# Fitting a nanobody to a Gracilibacillus competence protein

A protein surface built from strands and loops poses a mixed chemical problem. A binder must cover its nonpolar side chains while leaving the backbone groups and charges between them with suitable partners. Here the surface belongs to a competence protein from Gracilibacillus, possibly a single domain of it, and the binder is a nanobody that reaches it with its CDR2 and CDR3 loops.

Target sequence: MRNNYRITPDTMAIFPLYDAMYQSSILEYDQIISSEERPIDIIQENCLHYGSSYHGRKVAVQHHLEFRQKIPVPIQPTQNIYTFPTQSTTSFDCIWLFFHAIKYIENKEQQSTITFINGQTVNMETSYYTIQKQYNRTGMVKVLMEQLM

Starting nanobody: QVQLVESGGGLVQAGGSLRLSCAASGFTFSNYDDAWFRRAPGKEREFVAAITYYYGLTYYTDSVKGRFTISRDHAKNTVSLQMNSLRPEDTAVYYCARGNVPERITREEEYDYWGQGTRVTVSA

Structure prediction before any mutation:
């Protein structure tokens, strides 16, 4: 119960689960972990762990890049850890993908197929255009953070 | 009465291929993670591969990565392991296992249901 998941450079994606005990499935480079925490709770706690609130980070990104929703989040820029939501962060279906971990994004009949750096592939309900847009926006956040830091 | 039954084992030459199948029956629910484990003569049973119910995530032990592919047929309620480029060290009894959302996908003790196993022998 006390196991707060720690986002590290090995973290590749955080998926919501519809399970009685576990609320997240976490894809890492070398393993798959189930967590009792909701995806948004993992993001928020790790923001605090790495030095500032999720809300503050989101507002800073919005201030500089004028994004209005689905805001990509710098988790730990010094370790190249940036993440983005696939849809509204309050949605049951919101997946958090990690920028460094994505090798390819491909379009297959209104679905995205994501290939991660470890060769794992996942088909997603979120559209290719949405995933690609979020990926590109996260690249802009990375450039911003490198300029400000 | 729940049951897992493996098939597809046999004798094969090194470099060859085999496809193992695991048929699941009697399960009331379908939300299980499925895995293959193996036990070589004189060794402890070890994790080989798994596929998750949610999102179909797969994971493989290092020694089989790139050679083995786990897959699931939802309609037939079967899990398969395609084994290519087989080596003598892949010789083992292969077991399919099923568990409800393991905390760690590789942990044997988190799988509640097991088949009887199918023997795979890879000759030099």

The structures and binding effects below are computed, so treat them as plausible estimates that no experiment has checked. Residues are numbered sequentially along each chain, without an antibody numbering scheme. Each mutant is compared with its parent, the best design up to that point.

## L57M

What happens when methionine replaces Leu57 in CDR2?

Prediction: Binding is expected to stay about the same. Met57 keeps leucine's contacts with target Phe15 and Ile32 and also reaches Val122, but the extra reach brings no clear benefit in this parent. Leu57 stays.

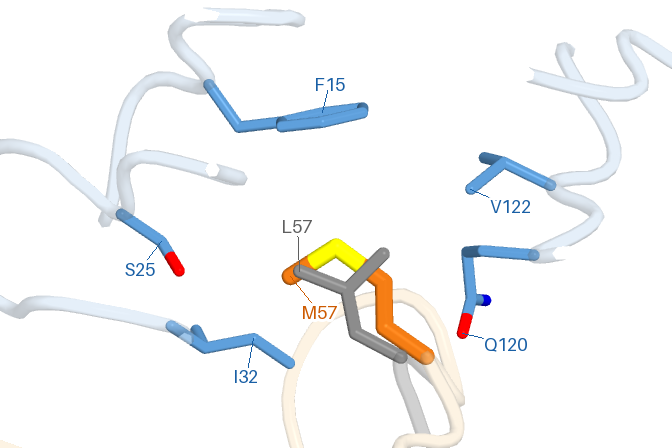
L57M beside target Phe15, Ile32 and Val122, with the old side chain gray, the new one orange and target residues blue. Each close-up shows one of several predicted models, with close polar atoms joined by dashes; the text goes by what most predictions agree on, which may be fewer bonds.

## E103R

Does reversing the charge of Glu103 in CDR3 matter?

Prediction: Predicted binding is essentially unchanged. Both residues make a backbone-to-backbone hydrogen bond with target Ser34. Arginine adds a bond to the Ser34 backbone without evident benefit, and the parent is kept.

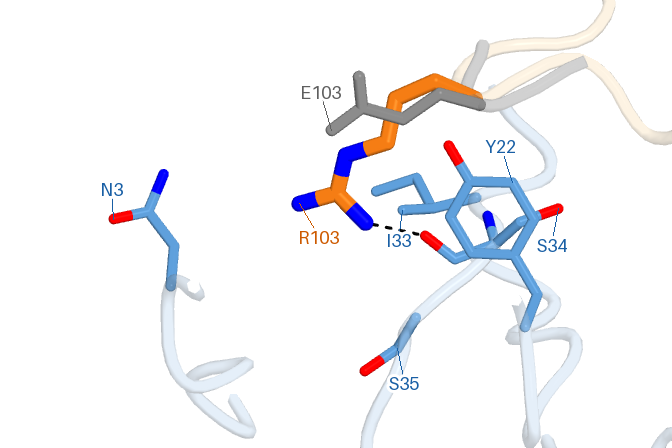
E103R with target Tyr22, Ile33 and Ser34.

## Y54F/V101A

What if Tyr54 in CDR2 loses its hydroxyl while Val101 in CDR3 shrinks to alanine?

Prediction: The pair is expected to hurt greatly. In the parent, Tyr54 lies against target Leu17 and Tyr18 and hydrogen-bonds to the Tyr18 backbone, while binder Val101 touches target Tyr22. The mutant cannot be placed reliably on the target, and neither substitution can be blamed alone.

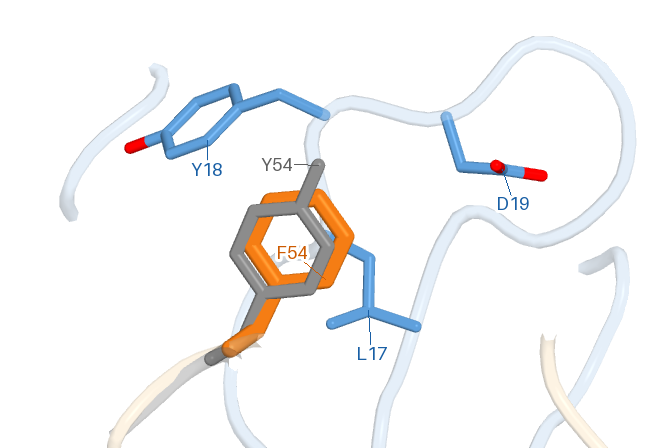
Y54F with target Leu17, Tyr18 and Asp19.

## E103S

Can a small, neutral serine stand in for Glu103?

Prediction: There is no clear predicted gain or loss. The main-chain hydrogen bond to target Ser34 survives, which suggests that it does not depend on glutamate's length or charge. The parent stays.

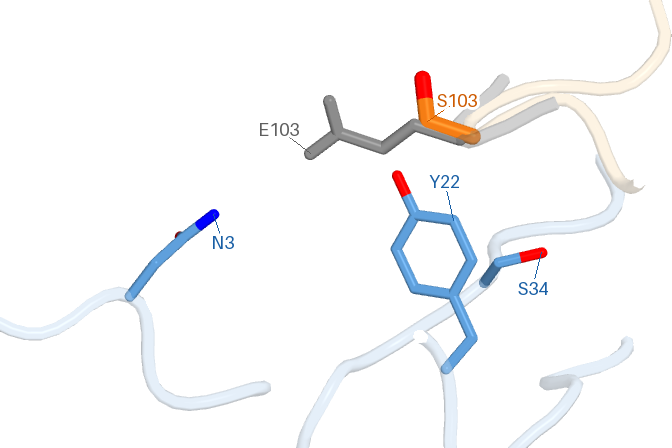
E103S with target Asn3, Tyr22 and Ser34.

## R104L

How does leucine fare in place of Arg104 in CDR3?

Prediction: The mutant is predicted to bind about as well as the parent. Arginine hydrogen-bonds to target Gln31 and rests against Ile33, whereas leucine only grazes that strand. Those contacts seem to contribute little, though Arg104 is retained.

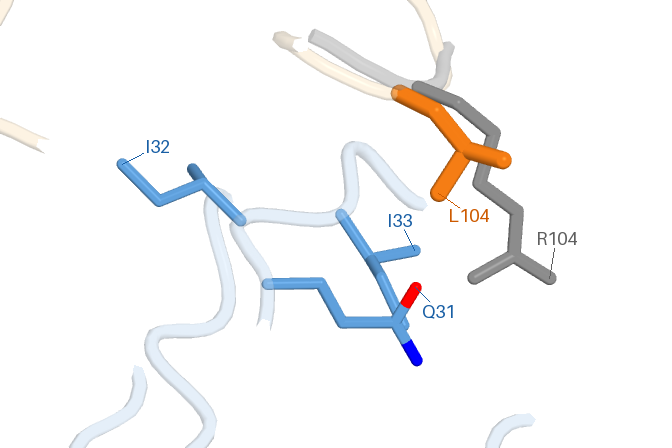
R104L with target Gln31, Ile32 and Ile33.

## Y54G/Y55F

What follows when the adjacent Tyr54 and Tyr55 become glycine and phenylalanine?

Prediction: The predicted loss is large. Glycine removes the ring that meets target Leu17 and Tyr18. Binder Tyr55 contacts target Phe15 and Pro16 and hydrogen-bonds to the Pro16 backbone, and phenylalanine lacks its hydroxyl. No dependable complex emerges, and the two effects cannot be separated.

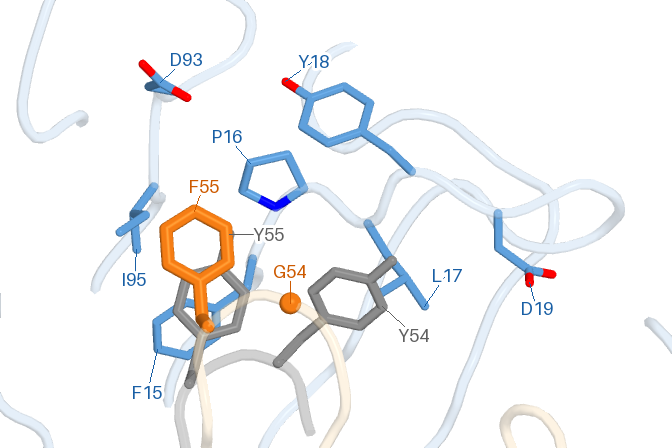
Y54G/Y55F with target Phe15, Pro16, Leu17 and Tyr18.

## Y54L

Is leucine a match for Tyr54?

Prediction: This mutant is predicted to bind more weakly. Its position on the target is uncertain. Leucine is nonpolar, but it probably cannot reproduce tyrosine's flat contact with target Leu17 and Tyr18, and its side chain cannot hydrogen-bond.

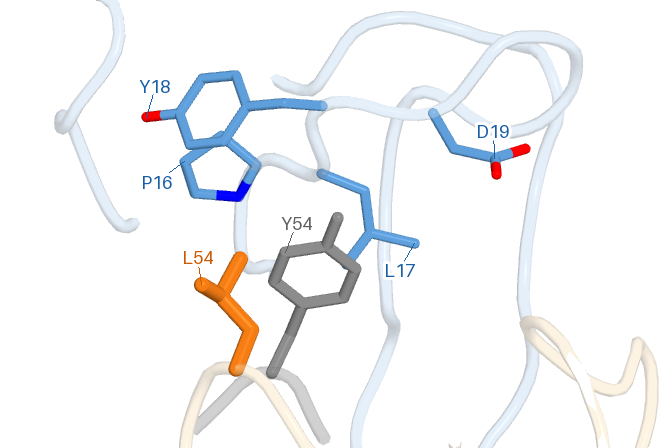
Y54L with target Leu17, Tyr18 and Asp19.

## Y55A

What does trimming Tyr55 to alanine do?

Prediction: Predicted binding is sharply reduced, and no trustworthy bound arrangement is found. Alanine removes both ring and hydroxyl, so the parent's contacts with target Phe15 and Pro16 appear important.

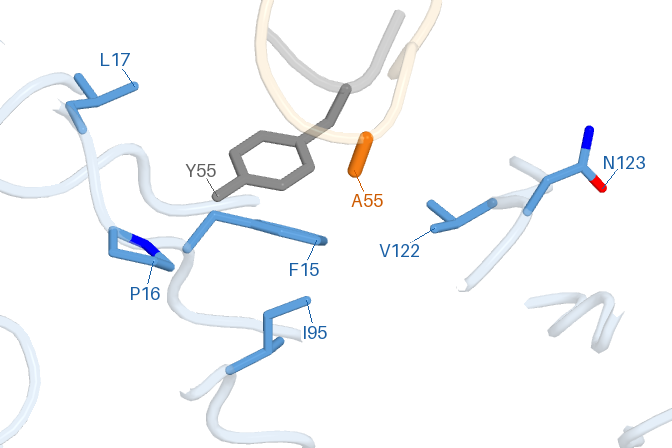
Y55A with target Phe15, Pro16 and Leu17.

## Y59R

How does arginine compare with Tyr59 in CDR2?

Prediction: The substitution is expected to help. Either residue touches target Asp30 and hydrogen-bonds to its backbone, so the advantage may come from a positive charge beside an acidic loop. Elsewhere, binder Thr106 replaces Arg104 as a hydrogen-bond partner of target Gln31, and binder Tyr55 loses its packing against target Pro16. This mutant becomes the parent.

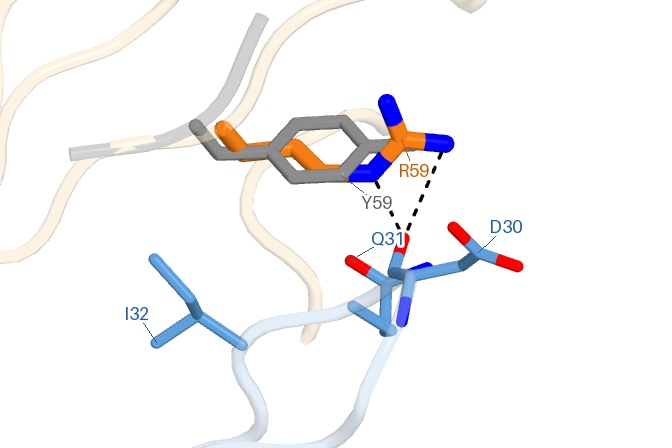
Y59R with target Asp30, Gln31 and Ile32.

## E103L

With Arg59 in place, what does a nonpolar leucine do at position 103?

Prediction: It is predicted to diminish binding. Leu103 keeps the backbone bond to target Ser34 and adds contact with Tyr22. Meanwhile, binder Arg59 shifts its hydrogen bonding from the backbone of target Asp30 to those of Glu28 and Gln31. These contacts do not readily explain the loss.

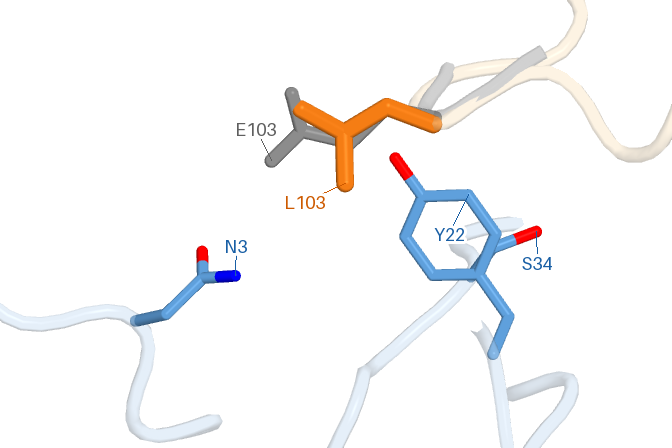
E103L with target Asn3, Tyr22 and Ser34.

## L57M alongside Arg59

What does methionine at position 57 do in the present parent?

Prediction: This time it brings a predicted gain. Met57 reaches beyond target Phe15 and Ile32 to Leu27, Gln120 and Val122, and its flexible chain plausibly fills this patch better. Binder Tyr54 gains packing and a hydrogen bond with target Asp19, binder Arg59 trades the backbone of target Asp30 for that of Glu28, and binder Thr58 loses a hydrogen bond to target Gln120.

Because L57M is neutral alongside Tyr59, its value seems to depend on its neighbor. The parent now carries L57M/Y59R.

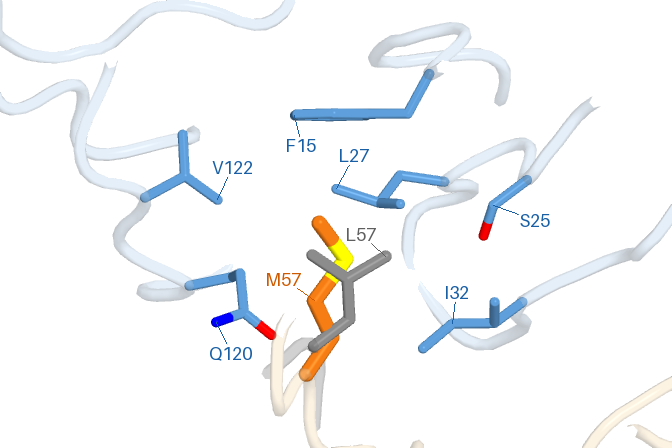
L57M with target Phe15, Leu27, Ile32, Gln120 and Val122.

## Y54R/I105S

What if Tyr54 becomes arginine and Ile105 in CDR3 becomes serine?

Prediction: Much weaker binding is predicted, with no reliable placement of the nanobody. The parent's Tyr54 engages target Leu17 and Asp19, and its Ile105 lies along target Gln31 and Ile32. The more polar replacements could disrupt either patch or both.

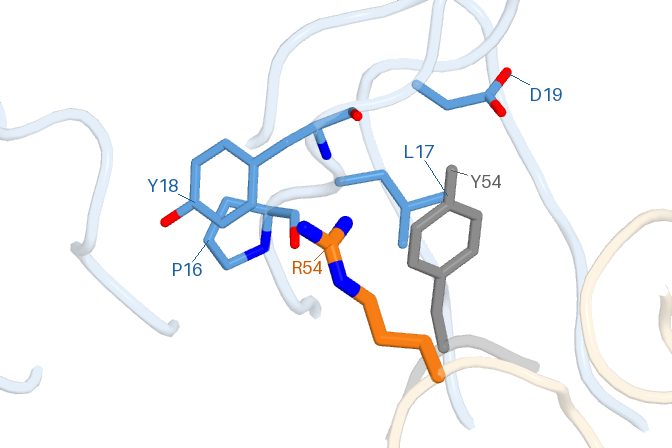
Y54R, overlaid on the parent's pose, with target Leu17, Tyr18 and Asp19.

## E103R alongside Met57 and Arg59

How does the charge reversal at position 103 play out in this parent?

Prediction: Here it is expected to hurt. Arg103 keeps the backbone bond to target Ser34 and both touches and hydrogen-bonds to Tyr22, but binder Ile105 loses its packing against target Gln31. As with Leu103, added contact with Tyr22 does not translate into a predicted gain.

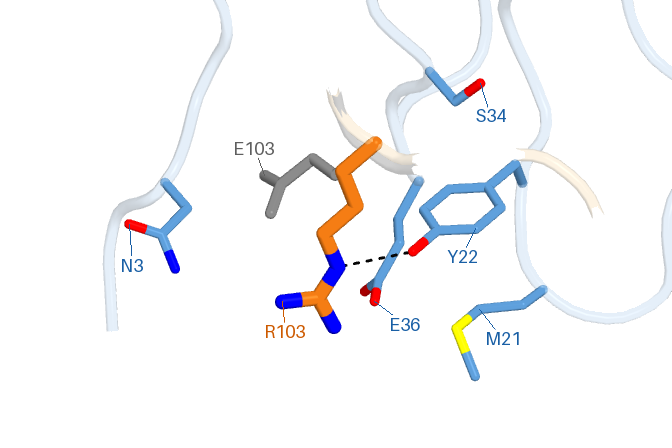
E103R with target Tyr22, Ser34 and Glu36.

## T58M/R59Y

What happens when Thr58 becomes methionine and position 59 returns to tyrosine?

Prediction: Predicted binding falls steeply. Met58 keeps the backbone bond to target Gln120, and binder Tyr59 makes broad contact around target Asp30. However, binder Thr52 loses target Ile32, and binder Met57 loses target Leu27 and Gln120. Disturbed packing and the missing positive charge may both contribute.

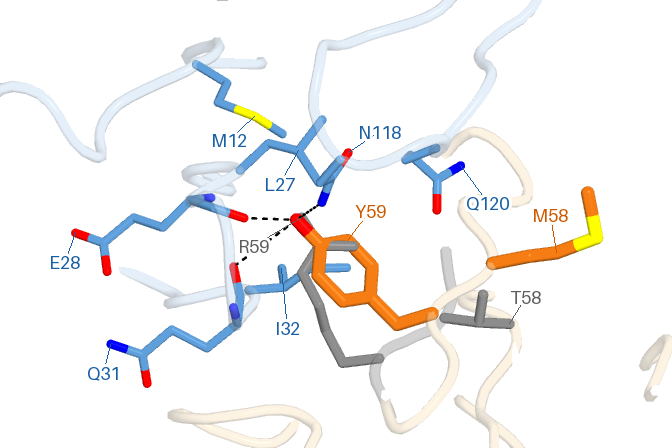
T58M/R59Y with target Leu27, Glu28, Gln31, Asn118 and Gln120.

## Y55H/R104H

Can histidines take over from Tyr55 and Arg104?

Prediction: Together they give a large predicted loss. His55 still touches target Phe15 but loses Leu17 and the Pro16 backbone bond, and binder Tyr54 lets go of target Asp19. Binder His104 preserves contact with target Gln31 and Ile33. This points toward position 55, although Y55H is not tested alone.

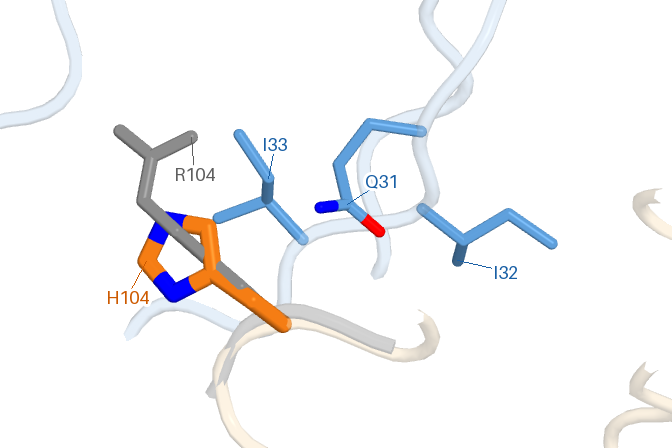
R104H with target Gln31, Ile32 and Ile33.

## M57G

What is the effect of glycine at position 57?

Prediction: It is predicted to diminish binding severely, and the modelled complex becomes unreliable. Glycine has no side chain to cover the patch around target Phe15, Leu27, Ile32 and Val122, and it may also loosen CDR2.

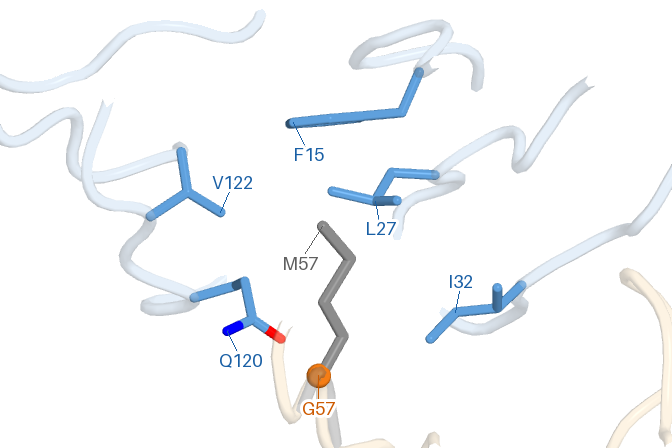
M57G, overlaid on the parent's pose, with target Phe15, Leu27, Ile32 and Val122.

## I105A

Does alanine serve in place of Ile105?

Prediction: The mutant is predicted to bind far more weakly. Isoleucine lies against target Gln31 and Ile32 and hydrogen-bonds to both through its backbone, while alanine only brushes Ile32. The larger side chain may therefore hold the backbone in place as well as bury surface. CDR2 contacts also shift, with binder Tyr54 exchanging target Asp19 for Tyr18.

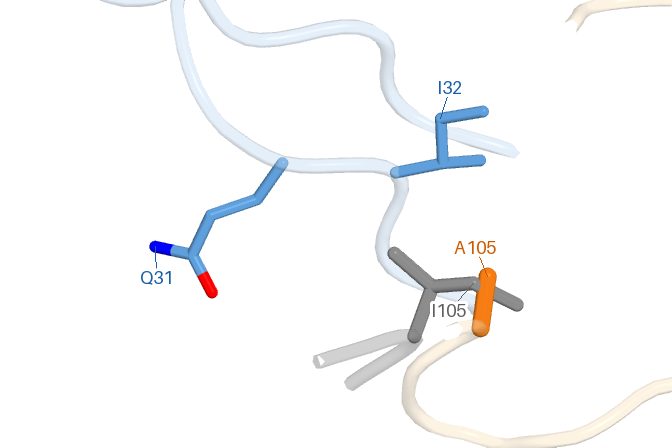
I105A with target Gln31 and Ile32.

## P102V/E103R

What if arginine at position 103 comes with valine in place of Pro102?

Prediction: The pair is predicted to boost binding. Both positions keep their backbone bonds to target Ser34, so the contacts do not explain the gain. E103R alone is expected to hurt this same parent, which implicates valine or the combination. Removing proline's ring constraint might let the loop settle more comfortably. Both substitutions are kept.

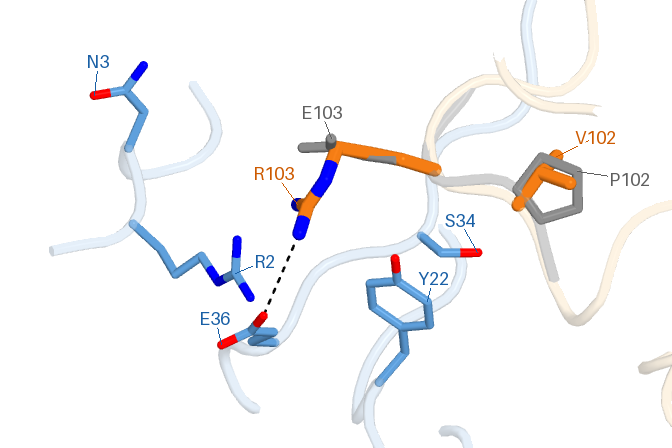
P102V/E103R with target Tyr22, Ser34 and Glu36.

## What this target wants from a binder

The best design of the series carries L57M/Y59R/P102V/E103R. It is predicted to bind much more tightly than the starting nanobody, and its interface is modelled with confidence.

Final nanobody: QVQLVESGGGLVQAGGSLRLSCAASGFTFSNYDDAWFRRAPGKEREFVAAITYYYGMTRYTDSVKGRFTISRDHAKNTVSLQMNSLRPEDTAVYYCARGNVVRRITREEEYDYWGQGTRVTVSA

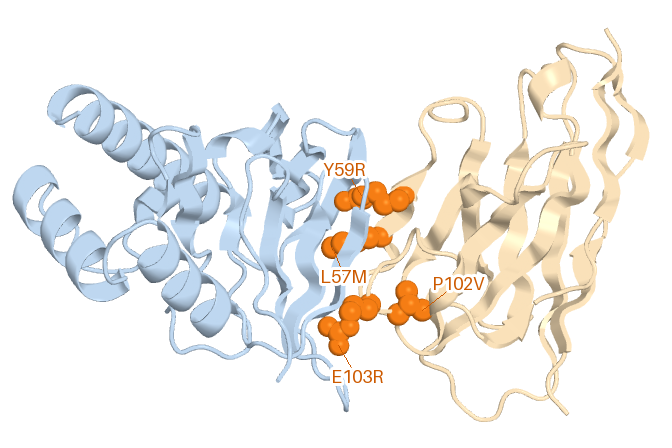
The final complex, with the target pale blue, the binder pale orange and the side chains that differ from the start as orange spheres.

In CDR2, the predictions favor tyrosines at positions 54 and 55, which combine ring packing with hydrogen bonds along the target stretch from Phe15 to Asp19. They also favor a long, flexible, nonpolar methionine at 57 over target Phe15, Leu27, Ile32 and Val122, paired with arginine at 59 beside the target's acidic Glu28 and Asp30.

In CDR3, they favor a bulky nonpolar isoleucine at 105 against target Gln31 and Ile32, and a backbone at 102 and 103 that can hydrogen-bond to target Ser34. Arginine at 103 is favored only together with Val102, while position 104 tolerates leucine in the starting design.

The predictions argue against replacing either tyrosine, shrinking Met57 or Ile105, or pursuing contact with target Tyr22 from position 103. They also show that a substitution must be judged with its neighbors, since the same change can fare differently in another parent.